# Fitting an antibody to a bacterial carrier domain

One glutamate stands out on the target, a bacterial carrier domain-containing protein: in the starting model, a lysine, a tyrosine and an arginine of the antibody Fv all converge on it.

Target sequence: MRETNLDPAIKAIFGQVFEVRPEEITNQTRRGDLERWDSLGHLVLLEALREEFRIEIEPEQALEMETVGDVKRVVTTLLNEKDSR

Starting Fv: VH: EVQLQESGPSLVKPSQTLSLTCSVTGDSVTSGSSSWIRKFPGNKLEYMGYIRSSGGRGYHPSLKSRISITRDTSKNQYYLQLNSVTTEDTATYYCARYSPGYWGQGTSVTVSS VL: DIVLTQSPATLSVTPGDSVSLSCRASQSVYGSLHWYQQKSHESPRLLIKYASILESGIPSRFSGSGSGTDFTLSINSVETEDFGMYFCQQRGYRTVTFGGGTKLEIK

Structure prediction before any mutation:
Amino acid sequence: MRETNLDPAIKAIFGQVFEVRPEEITNQTRRGDLERWDSLGHLVLLEALREEFRIEIEPEQALEMETVGDVKRVVTTLLNEKDSR
Amino acid sequence: EVQLQESGPSLVKPSQTLSLTCSVTGDSVTSGSSSWIRKFPGNKLEYMGYIRSSGGRGYHPSLKSRISITRDTSKNQYYLQLNSVTTEDTATYYCARYSPGYWGQGTSVTVSS
Amino acid sequence: DIVLTQSPATLSVTPGDSVSLSCRASQSVYGSLHWYQQKSHESPRLLIKYASILESGIPSRFSGSGSGTDFTLSINSVETEDFGMYFCQQRGYRTVTFGGGTKLEIK
Repeated sequence: MRETNLDPAIKAIFGQVFEVRPEEITNQTRRGDLERWDSLGHLVLLEALREEFRIEIEPEQALEMETVGDVKRVVTTLLNEKDSR
Repeated sequence: EVQLQESGPSLVKPSQTLSLTCSVTGDSVTSGSSSWIRKFPGNKLEYMGYIRSSGGRGYHPSLKSRISITRDTSKNQYYLQLNSVTTEDTATYYCARYSPGYWGQGTSVTVSS
Repeated sequence: DIVLTQSPATLSVTPGDSVSLSCRASQSVYGSLHWYQQKSHESPRLLIKYASILESGIPSRFSGSGSGTDFTLSINSVETEDFGMYFCQQRGYRTVTFGGGTKLEIK
């Protein structure tokens, strides 16, 4: 399984949660750049990530997610930890 | 591994309540979404509704007035109640989890006098 | 409500043929389009998630493509074990719907 498998899922999740087209976001897109990516939207995002990837996201990790790139990085890290267990 | 098993009656009379249980092993009912899906004669699938890890619920609009999905975290089970059934509710009922990525084996329910 | 229209309703093929199944959404699903297979007397099985991501354990002859409203499931060189029903599904936070299905059957 290659890391490229995460991009379609994460882009679709952002599209569903924040109602944006996948081409409107980049790894540098951050909280506040998307109207719906406020505090409530962030909680909705976390639930979607937990659901899709079957991962546990601690509060500290949720705070690290400032950009789309951060989201990908944190999810990748958690998936690698899950796979090595 | 995650395993799901449906249980409940195979025959229900019209106007009664259909009650089904999904027993979950290998995972907690609070770790992700838990849902019910049914397949009608003729092979059509209908997503009936869900309960999220947070406890939030959502139901198919056509069922909203008569469906309830609940869970019991101490038993690691979740449930379907469908009130006022008719013969049109005859279907195979599946419990499913995570979007769904895991499905039970399905339980056939006939609604008939 | 989002309506998913699958075509054709039935597809008759000989093993070894390559086929494509269509799913069209009534509005954008933002790539949250998933494909399931259901063989006789079995539970549905997830094949493809998010339009193009192959689920673990699914043979590489299956692939998915599309975005927005138009999606395709492709099977390169159909095998006898592939006959059965195929459903597309969209997943949103507010709604989940399935398409009407395509039956893949032996010619």

Every structure here, like every gain, loss or tie, is computed rather than measured. Binder residues carry HC (heavy chain) or LC (light chain), and unprefixed residues are the target's. Numbering is sequential along each chain.

That glutamate, Glu52, shares a helix with Glu47 and Glu51, which the HC loops contact. Each trial modifies the baseline, the best design so far.

## Trial 1

Problem: What does HC Ser33His do in CDR-H1?

Solution: The predicted effect is strongly negative. The serine hydrogen-bonds to Glu51, whereas the histidine variant cannot be placed reliably. A ring may be too bulky here.

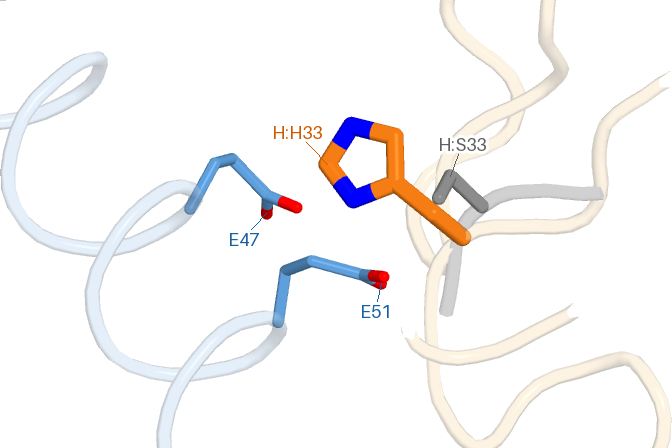
HC Ser33His beside Glu47 and Glu51, with the old side chain gray, the new one orange and target residues blue. Only one of the repeated predictions is pictured each time, with dashes for its possible hydrogen bonds; a bond that most other predictions lack is treated as absent in the text.

## Trial 2

Problem: How do HC Gly56Leu in CDR-H2 and LC Ser32Gly in CDR-L1 fare together?

Solution: The pair is superior by the score and enters the baseline. HC position 56 makes no stable contact before or after. LC position 32 exchanges packing against Gln16 for a graze of Ala12. The antibody shifts, and the backbones of HC Ser53 and HC Ser54 gain hydrogen bonds to Glu47. This reseating may explain the gain, but neither replacement can be credited alone.

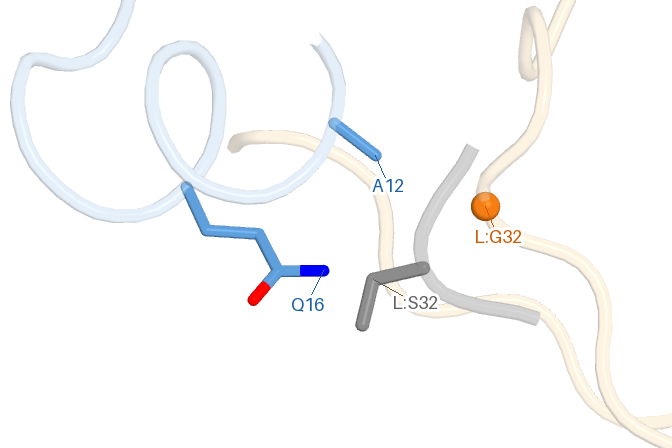
LC Ser32Gly with Ala12 and Gln16.

## Trial 3

Problem: What follows from the framework replacement LC Lys49Tyr?

Solution: By the score, it is far inferior. The lysine hydrogen-bonds to the Glu52 backbone, although it lies near the similarly charged Arg54. Tyrosine rests against Arg54 and bonds to Lys82, in a different pose. That rearrangement apparently costs more than relieving the repulsion saves.

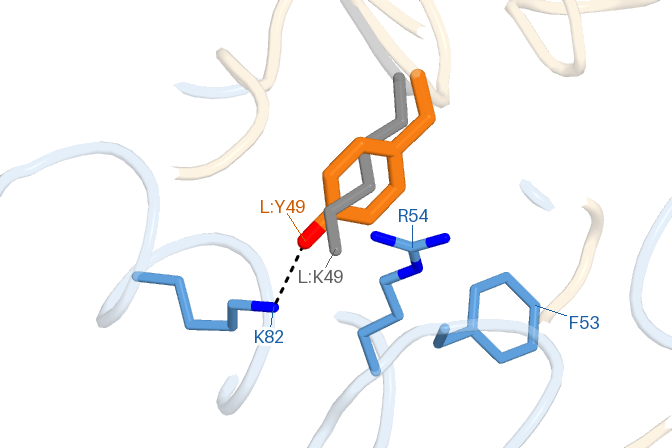
LC Lys49Tyr near Phe53, Arg54 and Lys82, with the old binder overlaid on the new pose.

## Trial 4

Problem: What happens when HC Arg52Thr in CDR-H2 accompanies LC Gly32Met?

Solution: A large negative effect is predicted. In the baseline, the arginine lies against Glu47 and the glycine skims Ala12. The variant has no dependable pose, so its contacts cannot show which replacement is responsible.

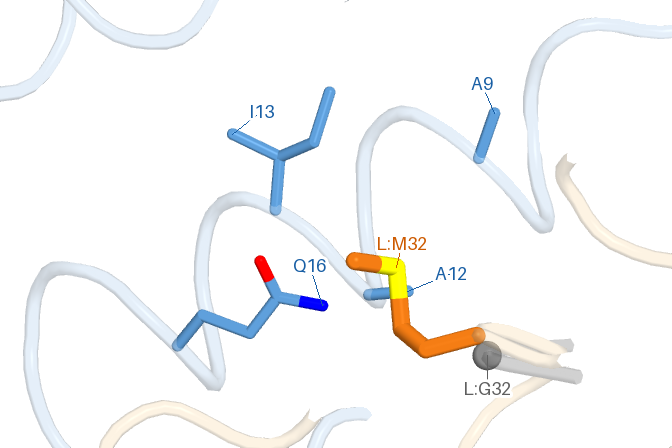
LC Gly32Met overlaid on the earlier pose, near Ala9, Ala12, Ile13 and Gln16.

## Trial 5

Problem: How does CDR-H2 respond to HC Ser54Val?

Solution: The predicted effect is positive, and valine is carried forward. The position trades a backbone hydrogen bond to Glu47 for packing against Leu40. Meanwhile, HC Arg52 gains contact with Val44 and a salt bridge to Glu47. A nonpolar side chain probably suits this hydrophobic stretch of helix.

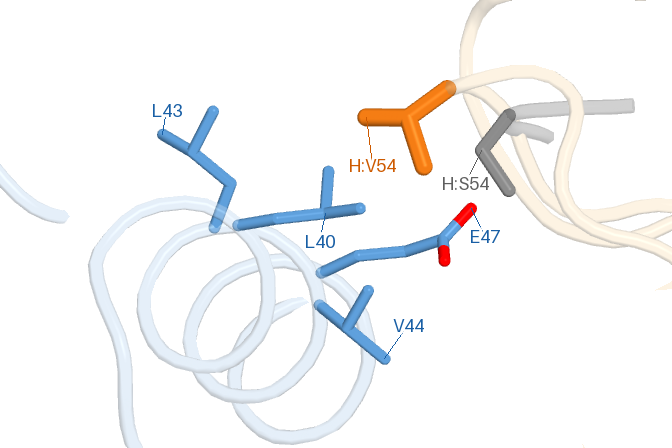
HC Ser54Val with Leu40, Leu43, Val44 and Glu47.

## Trial 6

Problem: What comes of HC Leu56Ile in the same loop?

Solution: The predicted effect is neutral, so leucine stays. In the current baseline it reaches Leu40, and isoleucine does likewise. This contact seems indifferent to where the side chain branches.

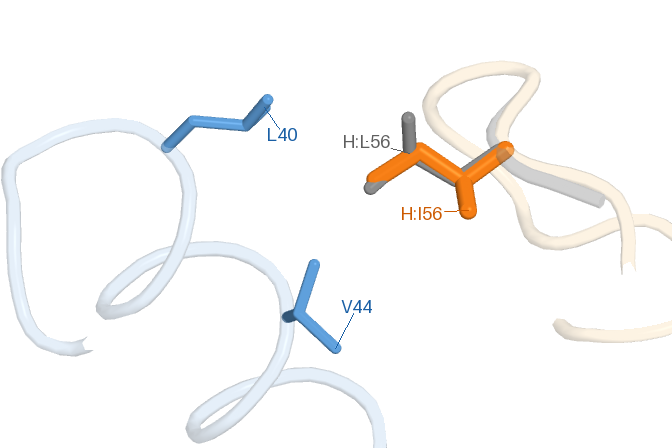
HC Leu56Ile beside Leu40 and Val44.

## Trial 7

Problem: How does LC Gly32Leu perform with LC Val96Ile in CDR-L3?

Solution: This variant is far inferior by the score. Leucine presses against Ala12, while LC position 96 has no lasting target contact in either form. Despite some new contacts elsewhere, HC Val54 loses Leu40 and LC Tyr50 loses Ile13. Bulk at LC position 32 may disturb the wider fit, though its effect is not isolated.

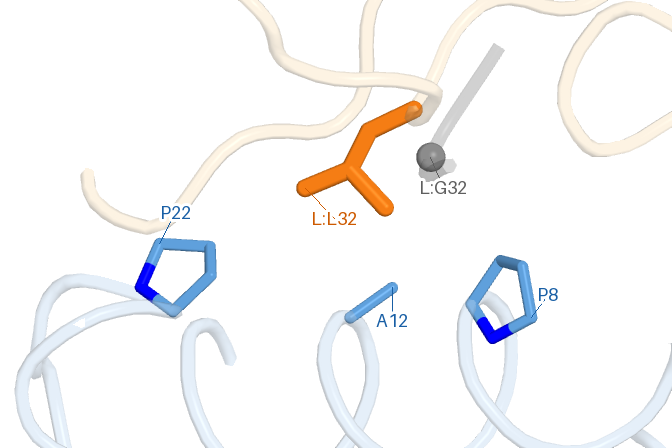
LC Gly32Leu with Pro8, Ala12 and Pro22.

## Trial 8

Problem: What do HC Ser53Asn in CDR-H2 and LC Glu55Asn in CDR-L2 do together?

Solution: Their predicted effect is negative. HC position 53 keeps its backbone hydrogen bond to Glu47 but loses the side-chain one, and LC position 55 gives up its salt bridge to Arg54. The bridge between HC Arg52 and Glu47 also disappears. Either replacement could be responsible, since each removes a polar pairing.

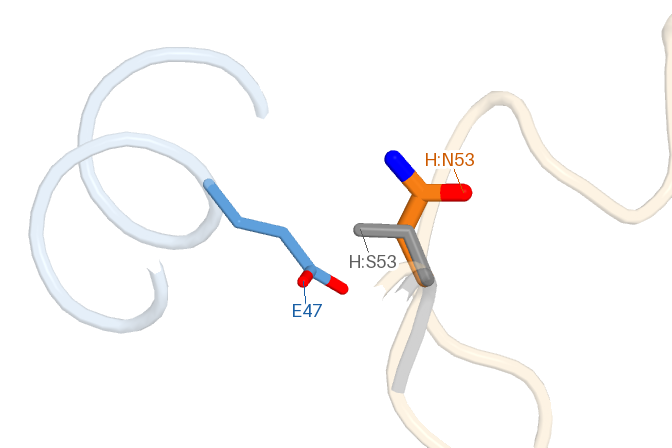
HC Ser53Asn beside Glu47.

## Trial 9

Problem: How does HC Ser33Asn compare with the baseline?

Solution: It is inferior by the score. Serine bonds to Glu51 through both backbone and hydroxyl. Asparagine makes only backbone bonds, to Glu47 and Glu51, and HC Ser53 loses its side-chain bond to Glu47. Together with the histidine result, this suggests that a small hydroxyl fits best.

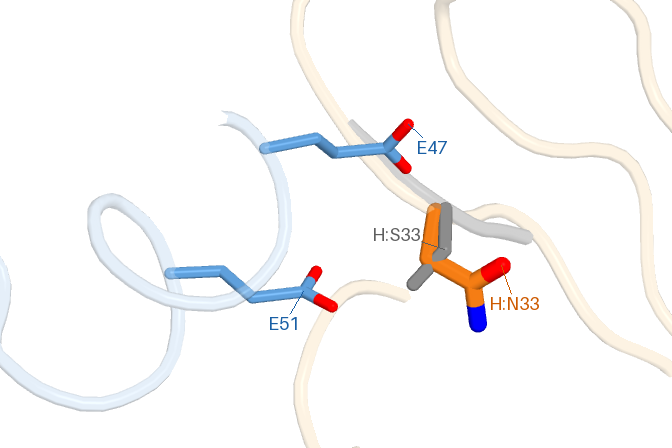
HC Ser33Asn with Glu47 and Glu51.

## Trial 10

Problem: What results from pairing LC Gly32Met with LC Tyr93Leu in CDR-L3?

Solution: A negative effect is predicted. Methionine reaches Ala12, Gly15 and Pro22. Leucine retains the tyrosine's contacts with Glu19 and Val20 but exchanges Arg21 for Gly15. Added packing evidently does not guarantee improvement, and these contacts leave the decline unexplained.

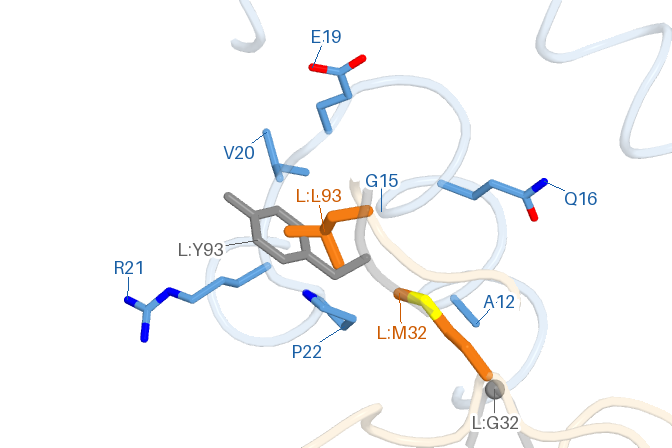
LC Gly32Met and LC Tyr93Leu among Ala12, Gly15, Glu19, Val20, Arg21 and Pro22.

## Trial 11

Problem: What is the effect of LC Glu55Asp?

Solution: The designs are about level by the score, and glutamate remains. Both acids form a salt bridge with Arg54, so charge probably matters more than length.

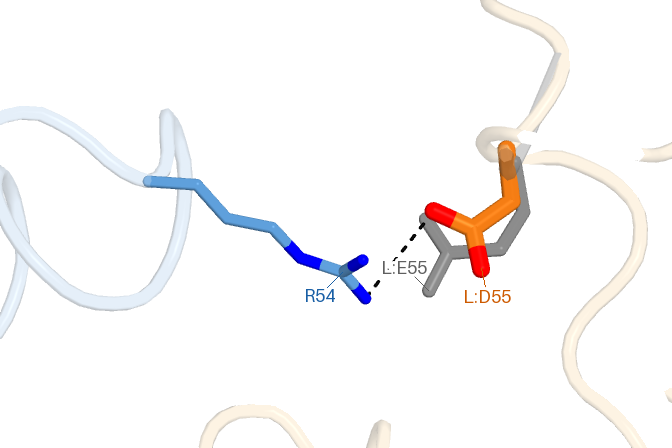
LC Glu55Asp beside Arg54.

## Trial 12

Problem: Where do HC Val54Met and LC Glu55Tyr take the design?

Solution: The predicted effect is negative. Methionine lies along Leu43, Val44 and Glu47 instead of Leu40, and tyrosine finds no stable partner. Losing the Arg54 salt bridge is a plausible cause, as in Trial 8, but methionine may contribute.

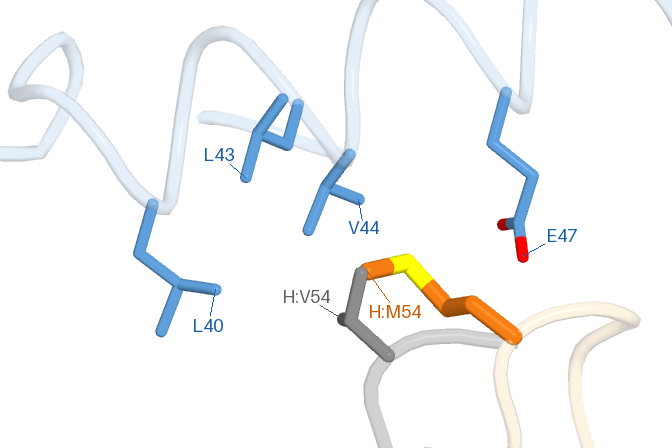
HC Val54Met with Leu40, Leu43, Val44 and Glu47.

## Trial 13

Problem: What happens with LC Gly32Arg plus LC Arg91Glu in CDR-L3?

Solution: By the score, the pair is far inferior. No trustworthy pose emerges. LC Arg91 forms a salt bridge with Glu52 in the baseline, so an acid there would presumably be repelled. The new arginine may also crowd Ala12.

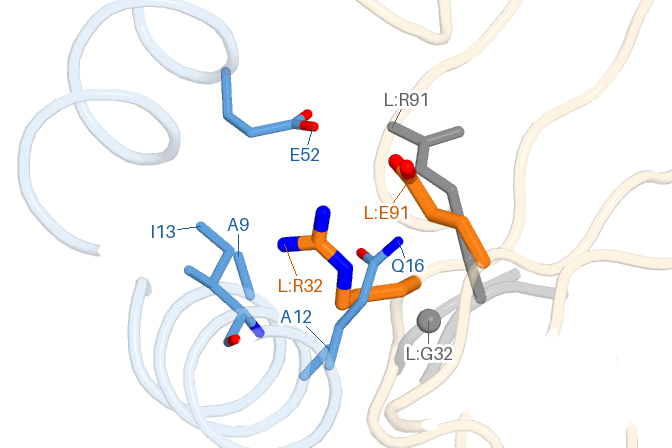
LC Gly32Arg and LC Arg91Glu overlaid on the earlier pose, near Ala9, Ala12, Ile13, Gln16 and Glu52.

## Trial 14

Problem: How does HC Val54Trp fare alongside LC Arg94Thr in CDR-L3?

Solution: Little change is predicted, and neither replacement is kept. Tryptophan leaves Leu40 for Leu43, Val44 and Glu47, while threonine forfeits the arginine's salt bridge to Glu19. The pose shifts, bringing HC Tyr98 and HC Tyr102 against Arg54. Gains and losses may cancel.

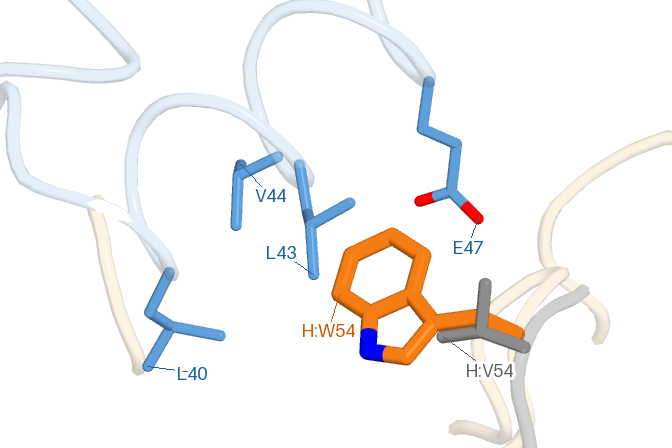
HC Val54Trp near Leu40, Leu43, Val44 and Glu47, with the old binder overlaid on the new pose.

## Trial 15

Problem: What does LC Tyr50Arg do in CDR-L2?

Solution: The predicted effect is positive, and arginine joins the baseline. Tyrosine touches Ala9, Ala12 and Ile13 and hydrogen-bonds to Glu52. Arginine forms salt bridges with Glu3 and Glu52, bonds to the Glu52 backbone, and rests against Ala9 and Phe53. Its long, positively charged side chain seems to suit this acidic spot well enough to offset the hydrogen bonds to Glu52 that HC Ser99 and LC Lys49 lose.

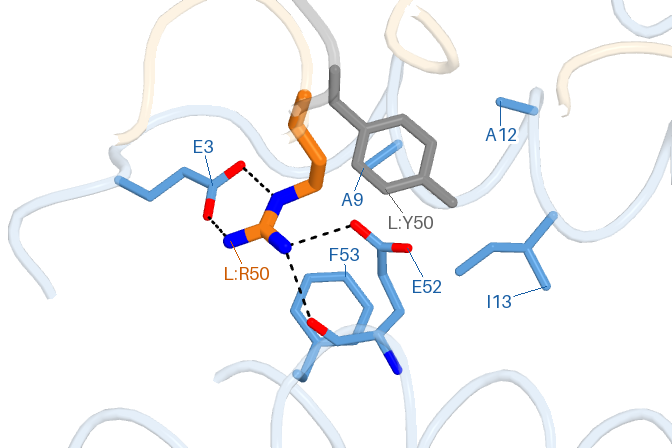
LC Tyr50Arg with Glu3, Ala9, Ala12, Ile13, Glu52 and Phe53.

## The resulting design

The best design carries HC Ser54Val, HC Gly56Leu, LC Ser32Gly and LC Tyr50Arg. It is far superior to the start by the score, and its interface is predicted with moderate confidence.

Final Fv: VH: EVQLQESGPSLVKPSQTLSLTCSVTGDSVTSGSSSWIRKFPGNKLEYMGYIRSVGLRGYHPSLKSRISITRDTSKNQYYLQLNSVTTEDTATYYCARYSPGYWGQGTSVTVSS VL: DIVLTQSPATLSVTPGDSVSLSCRASQSVYGGLHWYQQKSHESPRLLIKRASILESGIPSRFSGSGSGTDFTLSINSVETEDFGMYFCQQRGYRTVTFGGGTKLEIK

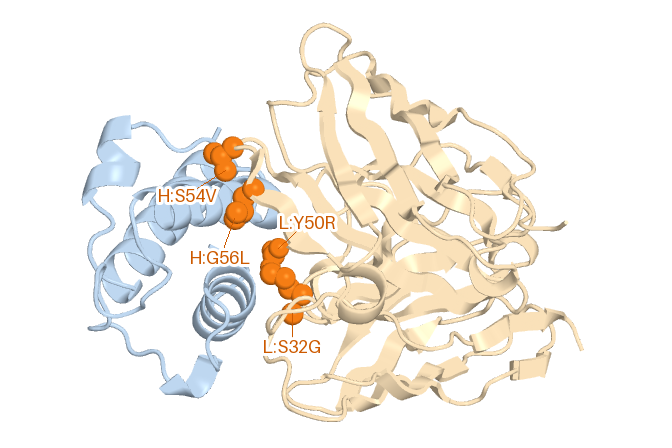
The whole final complex, with the target pale blue, the binder pale orange and side chains that differ from the start as orange spheres.

## What the target wants

The predictions favor positive charges and hydrogen-bond donors along the acidic helix. LC Arg50 and LC Arg91 pair with Glu52, HC Arg52 and HC Ser53 hold Glu47, and HC Ser33 and HC Ser99 bond to Glu51. Opposite Arg54, they favor an acid of either length at LC position 55.

Nonpolar side chains appear to suit the patch around Leu40 and Leu43: valine at HC position 54, with leucine or isoleucine at HC position 56. LC Tyr30 and LC Tyr93 supply aromatic packing around Pro22 and Val20, respectively.

The predictions argue against histidine or asparagine at HC position 33 and tyrosine at LC position 49. They also favor keeping LC position 32 tiny and avoiding an acid at LC position 91, although these lessons, like the need for an acid at LC position 55, rest on paired replacements.